The target is a bacterial putative endonuclease containing a URI domain, possibly just one domain of the full protein.

Target sequence: MHTESYVYLLTNKHNNVLYTGVTHDLIRRVYEHKNKLVAGFTQKYNVDRLVYFEVCSGIVMAIEREKQVKGWS

Starting antibody Fv, numbered sequentially along each chain: VH: EVQLLESGGGLVQPGGSLRLSCAASGFTIDDHGMAWVRQAPGKGLEWVSLLYVSLGFTYYADSVKGRFTISRDNSKNTLFLQMNRLRVEDTAVYFCVRQRKSSSFGIDLWGRGTLVTVSS VL: DIQMTQSPSTLSASVGDRVTMTCRASQTVYKLLAWYQQKPGKAPKLLIYQASSLQSGIPSRFSGSGSGTEFTLTISSLQPDDVATYYCQQLIGGYTFGLGTKVEIK

Predicted complex (target, then binder):
């Protein structure tokens, strides 16, 4: 049972590609990215280095926060 | 009451090793990103290393990667920096620092620093 | 690496002046930018986090603005206690600092 949600940012080893995601289980999700167990952008571009995260109280808050973080640029 | 206290700085020859310690009081380091930031005499700030303590993920500046190791002892609420193969350009005051816990985006607590001098 | 360029390198102003300094990132850092104040012989102190949020205990004459690649720190009415060097830091990756803006009283 997950009571917390996370907004997180991944980058590659050169800090020039950014990915934003949301999860209930940050440790498992980062492990999955590092081991290329998630198909898509991060697998294709080796985007697996956690550089930022934020704890949110529930998934709805995390999704709203993800939109805000993506919209800051 | 909330503070960070660094120790272990000193004079060391090039190629030598030194271990810095940082004792935290008034809060638990597990809940934070903990880091080392250095400042060479008369120069600006340079980030060195970061540990997300509860997650166990570590990051290093390219200038120290392979030579420095960040670690912790949660039972002693203490952060460490093992510095190997020291160079003259590693001479600096080393600050132990805490990043904000939840939604943190900055260093909200700084230690007083410990001076490391690398010279022959 | 994300490079952080601060300007001016030195700023001289009179007590009571509005003081503005800038920080530019070589690529977007979103709002993941912090400002610090450092006085000689002292550890830095956090002023602003998330580009515009004032840290607890910091006087309200300090404010921050910006997002993406352009950021500004403002002191609305410069005080003698504000003589210091000010650093920005990006927090997206590499966690690099700017080289600082030294603020002096005329």
């Amino acid at each position: 049972m997950h009571t917390e949600s996370y907004v997180y940012l991944l980058t590659n080893k050169h800090n020039n590609v950014l990915y934003t995601g949301v999860t209930h289980d940050l440790i498992r999700r980062v492990y999955e990215h590092k081991n290329k167990l998630v198909a898509g952008f991060t697998q294709k571009y080796n985007v697996d280095r956690l550089v930022y995260f934020e704890v949110c109280s529930g998934i709805v808050m995390a999704i709203e926060r993800e939109k805000q973080v993506k919209g800051w640029s | 009451e909330v503070q960070l206290l660094e120790s272990g700085g000193g004079l060391v020859q090039p190629g030598g090793s030194l271990r810095l310690s940082c004792a935290a009081s008034g809060f638990t380091i597990d809940d934070h990103g903990m880091a080392w930031v250095r400042q060479a005499p008369g120069k600006g700030l340079e980030w060195v290393s970061l540990l997300y303590v509860s997650l166990g993920f570590t990051y290093y500046a390219d200038s120290v990667k392979g030579r420095f190791t960040i670690s912790r002892d949660n039972s002693k609420n203490t952060l460490f920096l093992q510095m190997n193969r020291l160079r003259v350009e590693d001479t600096a005051v080393y600050f132990c620092v805490r990043q904000r816990k939840s939604s943190s985006f900055g260093i909200d607590l700084w230690g007083r620093g410990t001076l490391v001098t690398v010279s022959s | 690496d994300i490079q952080m360029t601060q300007s001016p390198s030195t700023l001289s102003a009179s007590v009571g002046d509005r003081v503005t300094m800038t920080c530019r990132a070589s690529q977007t850092v979103y709002k993941l930018l912090a400002w610090y104040q450092q006085k000689p012989g002292k550890a830095p102190k956090l002023l602003i986090y998330q580009a515009s949020s004032l840290q607890s205990g910091i006087p309200s004459r300090f404010s921050g603005s910006g997002s993406g690649t352009e950021f500004t720190l403002t002191i609305s009415s410069l005080q003698p206690d504000d003589v210091a060097t000010y650093y920005c830091q990006q927090l997206i990756g590499g966690y690099t600092f700017g080289l600082g803006t030294k603020v002096e009283i005329k």

All structures and outcomes here are model predictions, with no experimental measurement behind them.

The first variant was H:S104W in CDR-H3 (H: and L: mark the antibody's heavy and light chains, and unprefixed residues are the target's). The serine only grazed Tyr52, in the target strand running from Arg49 to Val55. This variant was predicted to bind more weakly than the starting design, which remained the incumbent. It gave no reliable pose, so there were no new contacts to read. Perhaps the loop, as it then sat, could not accommodate an indole.

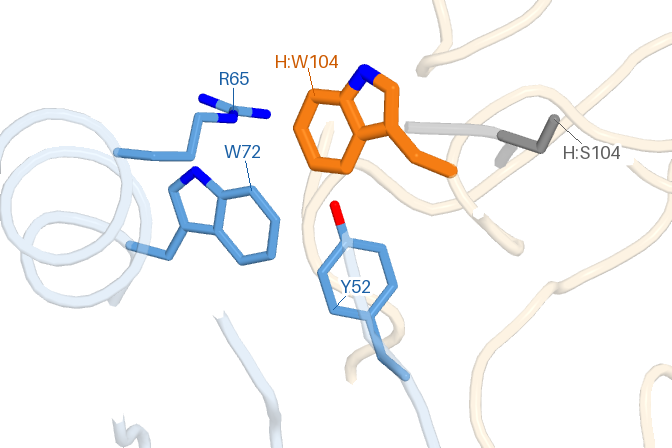
H:S104W near Tyr52, Arg65 and Trp72, with the old side chain in gray, the new one in orange and target residues in blue. Only one of the repeated predictions is pictured each time, with dashes for its possible hydrogen bonds; the text follows the consensus of the predictions, so the two can differ.

Next came H:S103I with L:G94P. H:Ser103 in CDR-H3 brushed Tyr52 and Glu54, while L:Gly94 in CDR-L3 made marginal contact with Asn15 and Arg49. Weaker binding was predicted, and neither mutation was kept. Again the model did not settle on a placement. A branched hydrophobe may have been awkward beside Glu54, or proline may have restricted a loop that needed glycine's freedom, but the pair could not separate these possibilities.

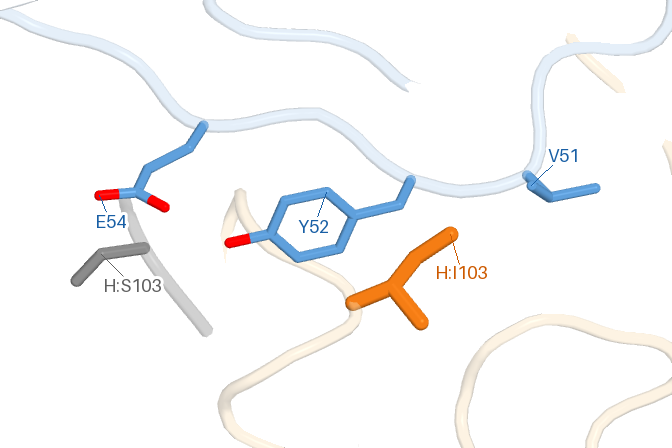
H:S103I beside Val51, Tyr52 and Glu54, with the variant overlaid on the earlier design's pose.

H:F105L changed a CDR-H3 phenylalanine that rested against Tyr52. Predicted binding stayed about level, so the incumbent stood. Leucine leaned on the same tyrosine, suggesting that this position could make do with a nonpolar surface and did not need an aromatic ring.

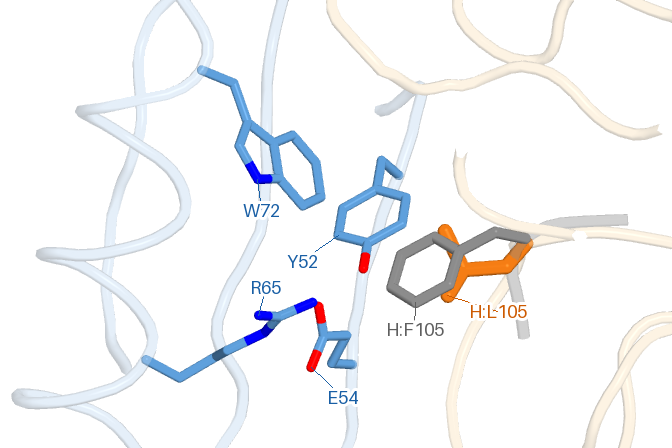
H:F105L with Tyr52, Glu54, Arg65 and Trp72.

In CDR-L3, L:L91H replaced a leucine that hardly reached Val51. The variant was predicted to bind more tightly and became the incumbent. The histidine hydrogen-bonded to the backbone of Val51, which a leucine side chain cannot do. CDR-H3 also gained main-chain hydrogen bonds, from H:Ser102 to Val55 and from H:Ser104 to Phe53. A strand with unpaired backbone groups invites such partners, and satisfying one probably helped the neighboring loop line up along it.

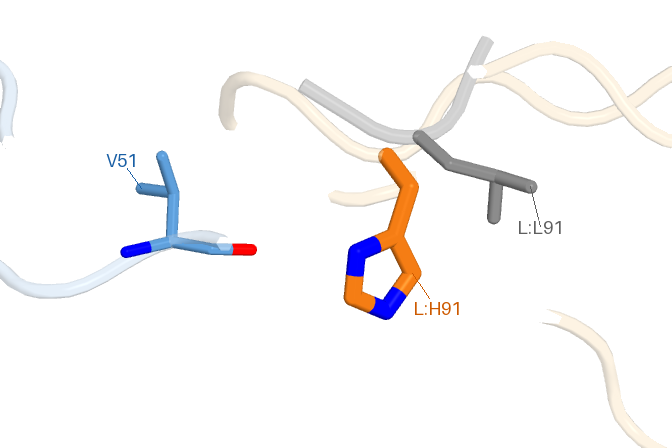
L:L91H next to Val51.

The following variant combined H:L55V and L:Y30F. H:Leu55 in CDR-H2 lay against Leu26, Ile27 and Phe53, and L:Tyr30 in CDR-L1 against Leu18, Trp72 and Ser73. It was predicted to bind about as well as the incumbent and was not adopted. Valine kept Leu26 and Phe53 but lost Ile27, while phenylalanine traded Trp72 for Asn16. Elsewhere, L:Ile92 picked up Thr11, H:Ser103 left Glu54, and L:Ser67 lost a hydrogen bond to the Trp72 backbone. Both conservative changes seemed tolerable, although opposing effects could have cancelled.

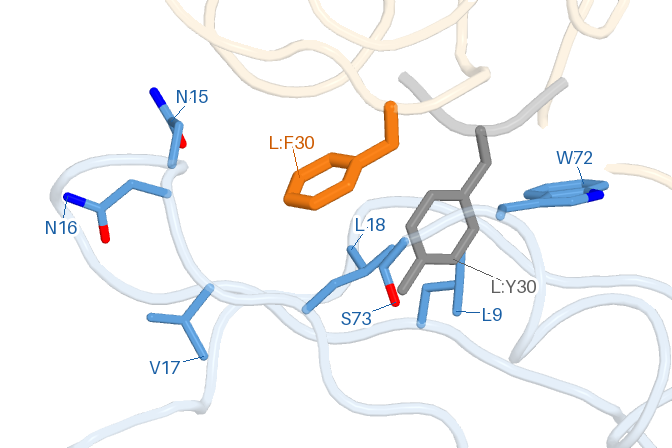
L:Y30F among Leu9, Asn15, Asn16, Val17, Leu18, Trp72 and Ser73.

H:S104W was then tried again, this time with L:G93D. In the incumbent, H:Ser104 touched Tyr52 and Phe53 and hydrogen-bonded to the Phe53 backbone, whereas L:Gly93 in CDR-L3 only skimmed Asn15 and Arg49. The model predicted tighter binding, and both mutations were carried forward. Tryptophan spread across Leu50, Val51, Tyr52 and Phe53 while retaining the main-chain pairing. Aspartate formed a salt bridge with Arg49 and a hydrogen bond with Asn15. H:Leu55 shifted from Ile27 to Leu50, and the L:Ser67 bond to Trp72 disappeared.

The same tryptophan had fared poorly alone in the starting design, so context evidently mattered. L:His91 may have seated the loop so that the indole fitted, or the aspartate may have supplied much of the gain.

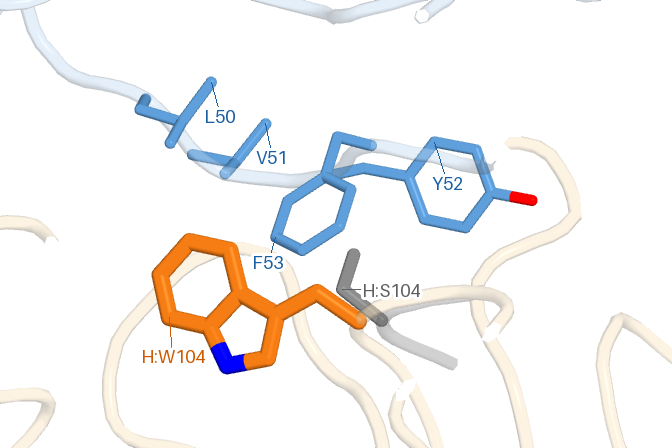
H:S104W along Leu50, Val51, Tyr52 and Phe53.

L:Q50R and L:I92W were introduced together. L:Gln50 in CDR-L2 hydrogen-bonded to Tyr52, Glu54 and Arg65 and touched Trp72. L:Ile92 in CDR-L3 lay on Asn15, with its backbone hydrogen-bonded to Arg49. This pair was predicted to bind far more weakly and was discarded. No dependable pose emerged. Glutamine can both donate and accept hydrogen bonds, whereas arginine's side chain only donates and would have brought positive charge close to Arg65. Tryptophan might also have crowded the Asn15 loop, so either could have been responsible.

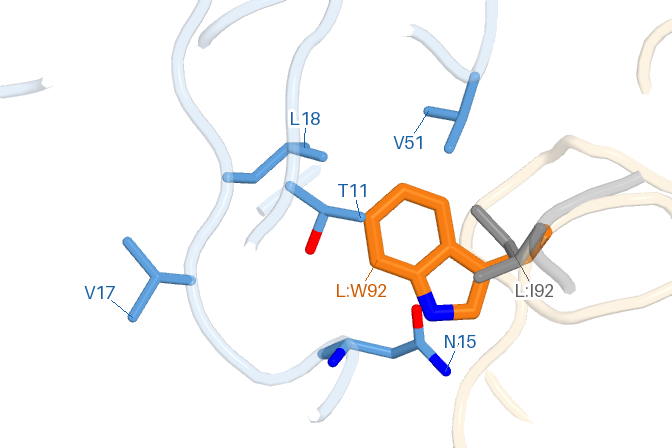
L:I92W near Thr11, Asn15, Val17, Leu18 and Val51, with the variant superimposed on the earlier design's pose.

Back in CDR-H2, H:L55A was paired with H:G56S. The leucine sat against Leu26, Leu50 and Phe53, and the glycine had no consistent contact with the target. Predicted binding was much weaker, leaving the incumbent in place. The model could not place this variant with confidence. Alanine was probably too short to cover the hydrophobic patch between helix and strand, though losing glycine could also have strained the turn.

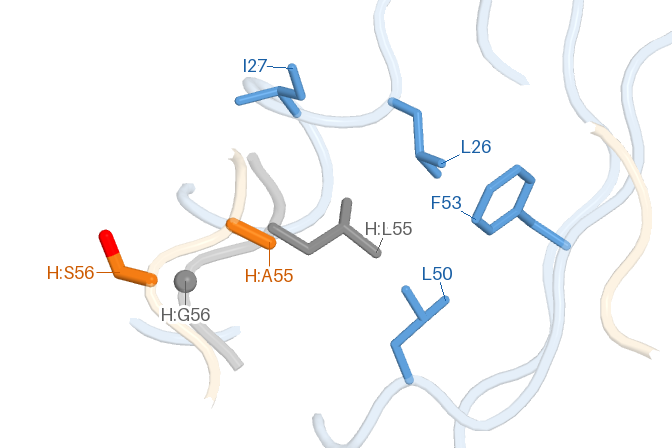
H:L55A and H:G56S near Leu26, Ile27, Leu50 and Phe53, with the variant laid over the earlier design's pose.

Another variant joined H:L55K to L:I92V, changing the leucine on Leu26, Leu50 and Phe53 and the isoleucine beside Asn15 and Arg49. It was predicted to bind much more weakly than the incumbent and was dropped. Lysine abandoned the leucine's partners, contacting Ile27 and hydrogen-bonding to Tyr6 instead. H:Phe57 gained contact with Leu50, but L:His91 lost its bond to Val51. Since valine preserved the isoleucine's contacts, the likelier cause was a charged group that did not suit the greasy patch, although the lysine was never tested alone.

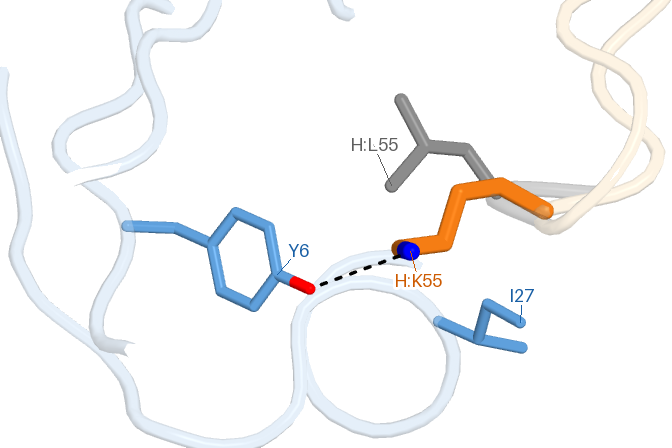
H:L55K with Tyr6 and Ile27, with the old binder overlaid on the new pose.

L:Y30W enlarged the CDR-L1 aromatic that contacted Leu18, Trp72 and Ser73. With tighter binding predicted, this variant took over as the incumbent. Tryptophan held on to Leu18 and Trp72, gave up Ser73 and extended over Asn16 and Val17. L:Gln27 also regained a hydrogen bond to the Asn15 backbone. The broader ring probably helped by covering that loop and Trp72 at once, whereas tyrosine and phenylalanine had each reached only part of this surface.

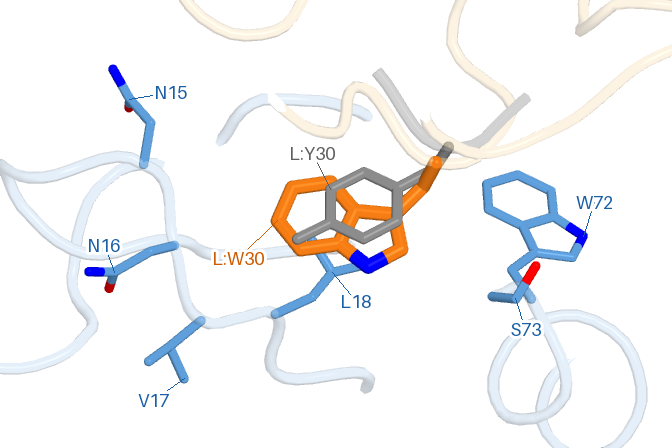
L:Y30W among Asn15, Asn16, Val17, Leu18, Trp72 and Ser73.

H:S103D put an acid in place of the serine lying against Tyr52 and Glu54. The prediction showed essentially no change in binding, and serine was retained. Aspartate touched the same residues without adding a polar bond. Repulsion from Glu54 might have been expected, but the carboxylates may have had enough access to solvent to tolerate each other.

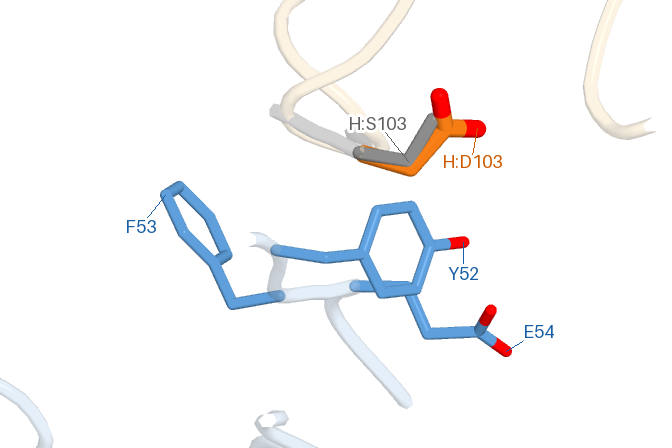
H:S103D beside Tyr52, Phe53 and Glu54.

L:D93P replaced the aspartate that bridged to Arg49 and hydrogen-bonded to Asn15. The variant was predicted to bind more weakly, so the aspartate stayed. Proline still touched Arg49 but made neither polar interaction. The bonds from L:Ile92 to Arg49 and from L:Gln27 to Asn15 went too, and L:Trp30 moved off Asn16 toward Asn15 and Ser73. This supported a real role for the aspartate, with the caveat that proline may also have distorted the loop.

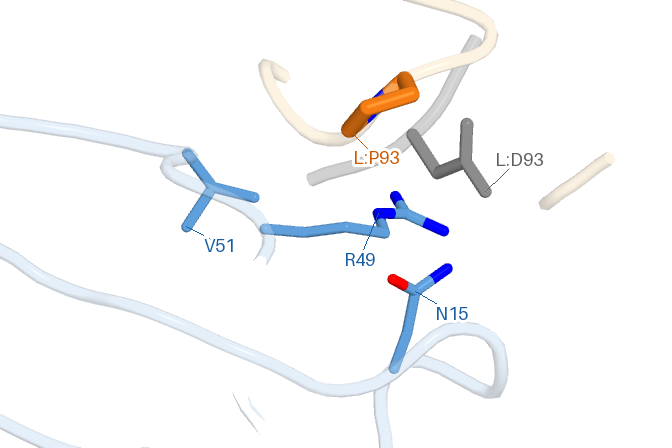
L:D93P with Asn15, Arg49 and Val51.

H:S54N and H:F105M came as a pair. H:Ser54 in CDR-H2 had only fleeting contact with Ile27, and H:Phe105 still rested on Tyr52. Together they were predicted to bind more tightly, giving a new incumbent. Asparagine remained at the fringe of Ile27, methionine stayed on Tyr52, and the only new contact was between L:Leu32 and Leu9. These contacts did little to explain the gain. A flexible methionine might have let the neighboring loops settle, but neither mutation could be credited individually.

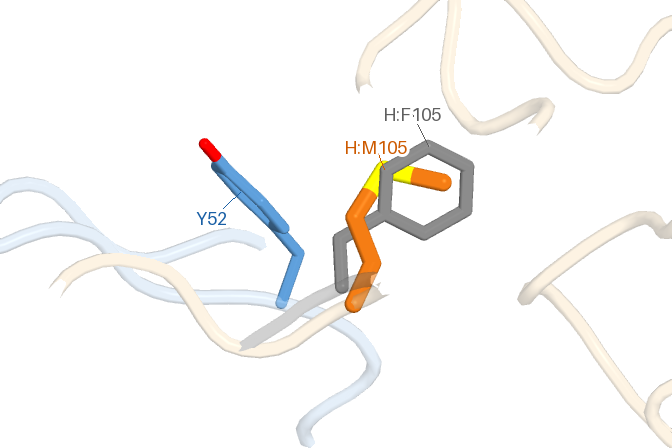
H:F105M against Tyr52.

L:K31S shortened a CDR-L1 lysine that lay along Trp72. Binding was predicted to weaken, and the lysine was kept. Serine still touched Trp72, and L:Leu32 and L:Ile92 gained contact with Val51, but L:Gln27 lost its bond to the Asn15 backbone. Lysine's long aliphatic stem probably covered the indole better, and its charge may have interacted favorably with the ring.

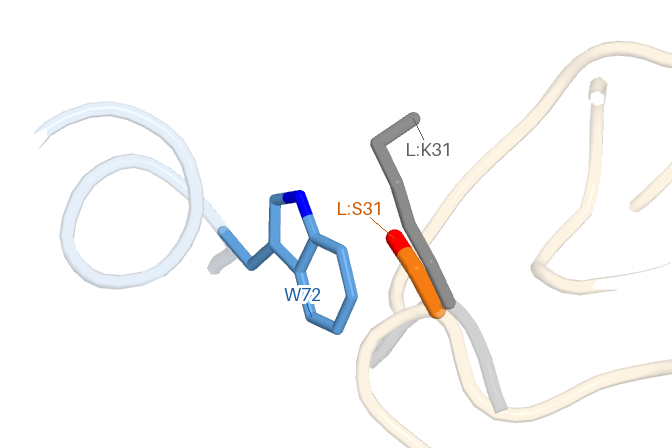
L:K31S next to Trp72.

H:W104M was combined with L:L32I. The tryptophan spanned Leu50 through Phe53, while the CDR-L1 leucine contacted Leu9, Tyr52 and Trp72. Far weaker binding was predicted, and the incumbent was unchanged. Methionine kept the main-chain bond to Phe53 but lost Val51, and isoleucine retained only Tyr52. H:Leu55 also slipped off Leu50, and the L:His91 bond to Val51 vanished. Both replacements were hydrophobic, so shape was the probable problem: methionine lacks the indole's broad face, and isoleucine branches closer to the backbone than leucine. Their separate shares were unresolved.

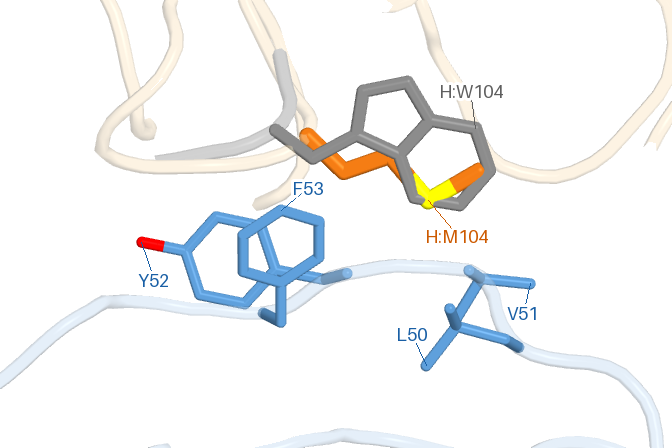
H:W104M along Leu50, Val51, Tyr52 and Phe53.

H:S102R altered the CDR-H3 serine whose main chain paired with that of Val55. It was predicted to bind about as tightly as the incumbent and was not taken up. Arginine preserved the pairing, leaned on Val55 and added a salt bridge to Glu4. An exposed ion pair may have barely repaid the cost of desolvating and ordering a long side chain.

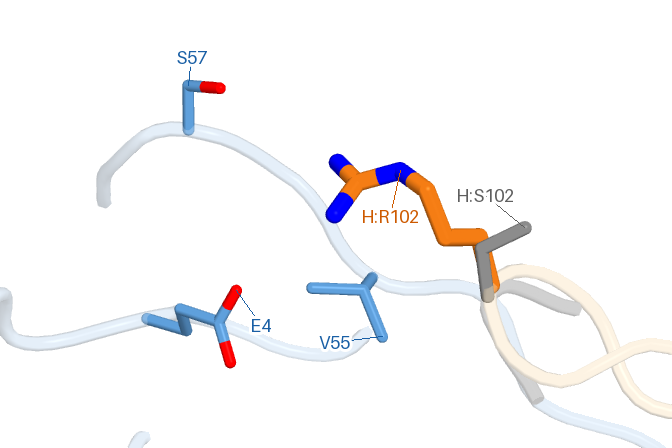
H:S102R with Glu4, Val55 and Ser57.

The best design overall therefore carried H:S54N, H:S104W, H:F105M, L:Y30W, L:L91H and L:G93D. It was predicted to bind far more tightly than the starting antibody, with a confidently modelled interface.

Final sequence: VH: EVQLLESGGGLVQPGGSLRLSCAASGFTIDDHGMAWVRQAPGKGLEWVSLLYVNLGFTYYADSVKGRFTISRDNSKNTLFLQMNRLRVEDTAVYFCVRQRKSSWMGIDLWGRGTLVTVSS VL: DIQMTQSPSTLSASVGDRVTMTCRASQTVWKLLAWYQQKPGKAPKLLIYQASSLQSGIPSRFSGSGSGTEFTLTISSLQPDDVATYYCQQHIDGYTFGLGTKVEIK

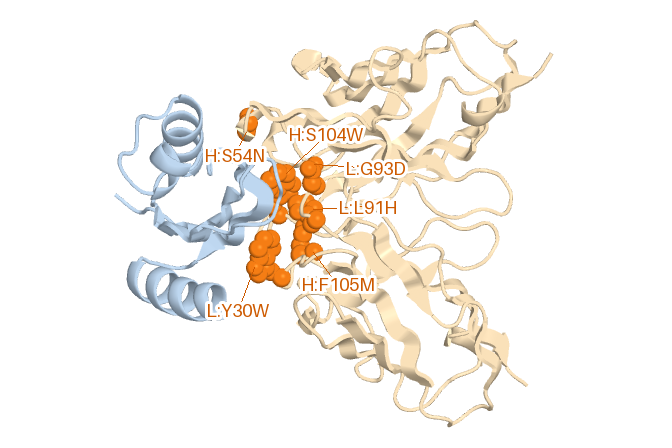
The whole final complex, with the target in pale blue, the binder in pale orange and side chains that differ from the start as orange spheres.

For this target, the predictions favored a binder that engaged both the backbone and the side chains of the Arg49 to Val55 strand. That meant main-chain pairing from H:102 and H:104, histidine at L:91 to bond with Val51, and an acid at L:93 for Arg49 and Asn15. Tryptophan at H:104 fitted once those light-chain residues were present. Around the strand, the favored designs had an aliphatic residue at H:55 for Leu26, Leu50 and Phe53, and glutamine at L:50 for Tyr52, Glu54 and Arg65. Trp72 and its surroundings were best covered by tryptophan at L:30, lysine at L:31 and leucine at L:32.

There was more freedom at H:102, at H:103 for small polar residues, and at H:105 for nonpolar ones. The predictions argued against proline at L:93 and serine at L:31. With less certainty, because the mutations came in pairs, they also disfavored a tiny or charged residue at H:55, arginine at L:50, extra bulk at L:92, isoleucine at H:103, proline at L:94, and reshaping the hydrophobic side chains at H:104 and L:32.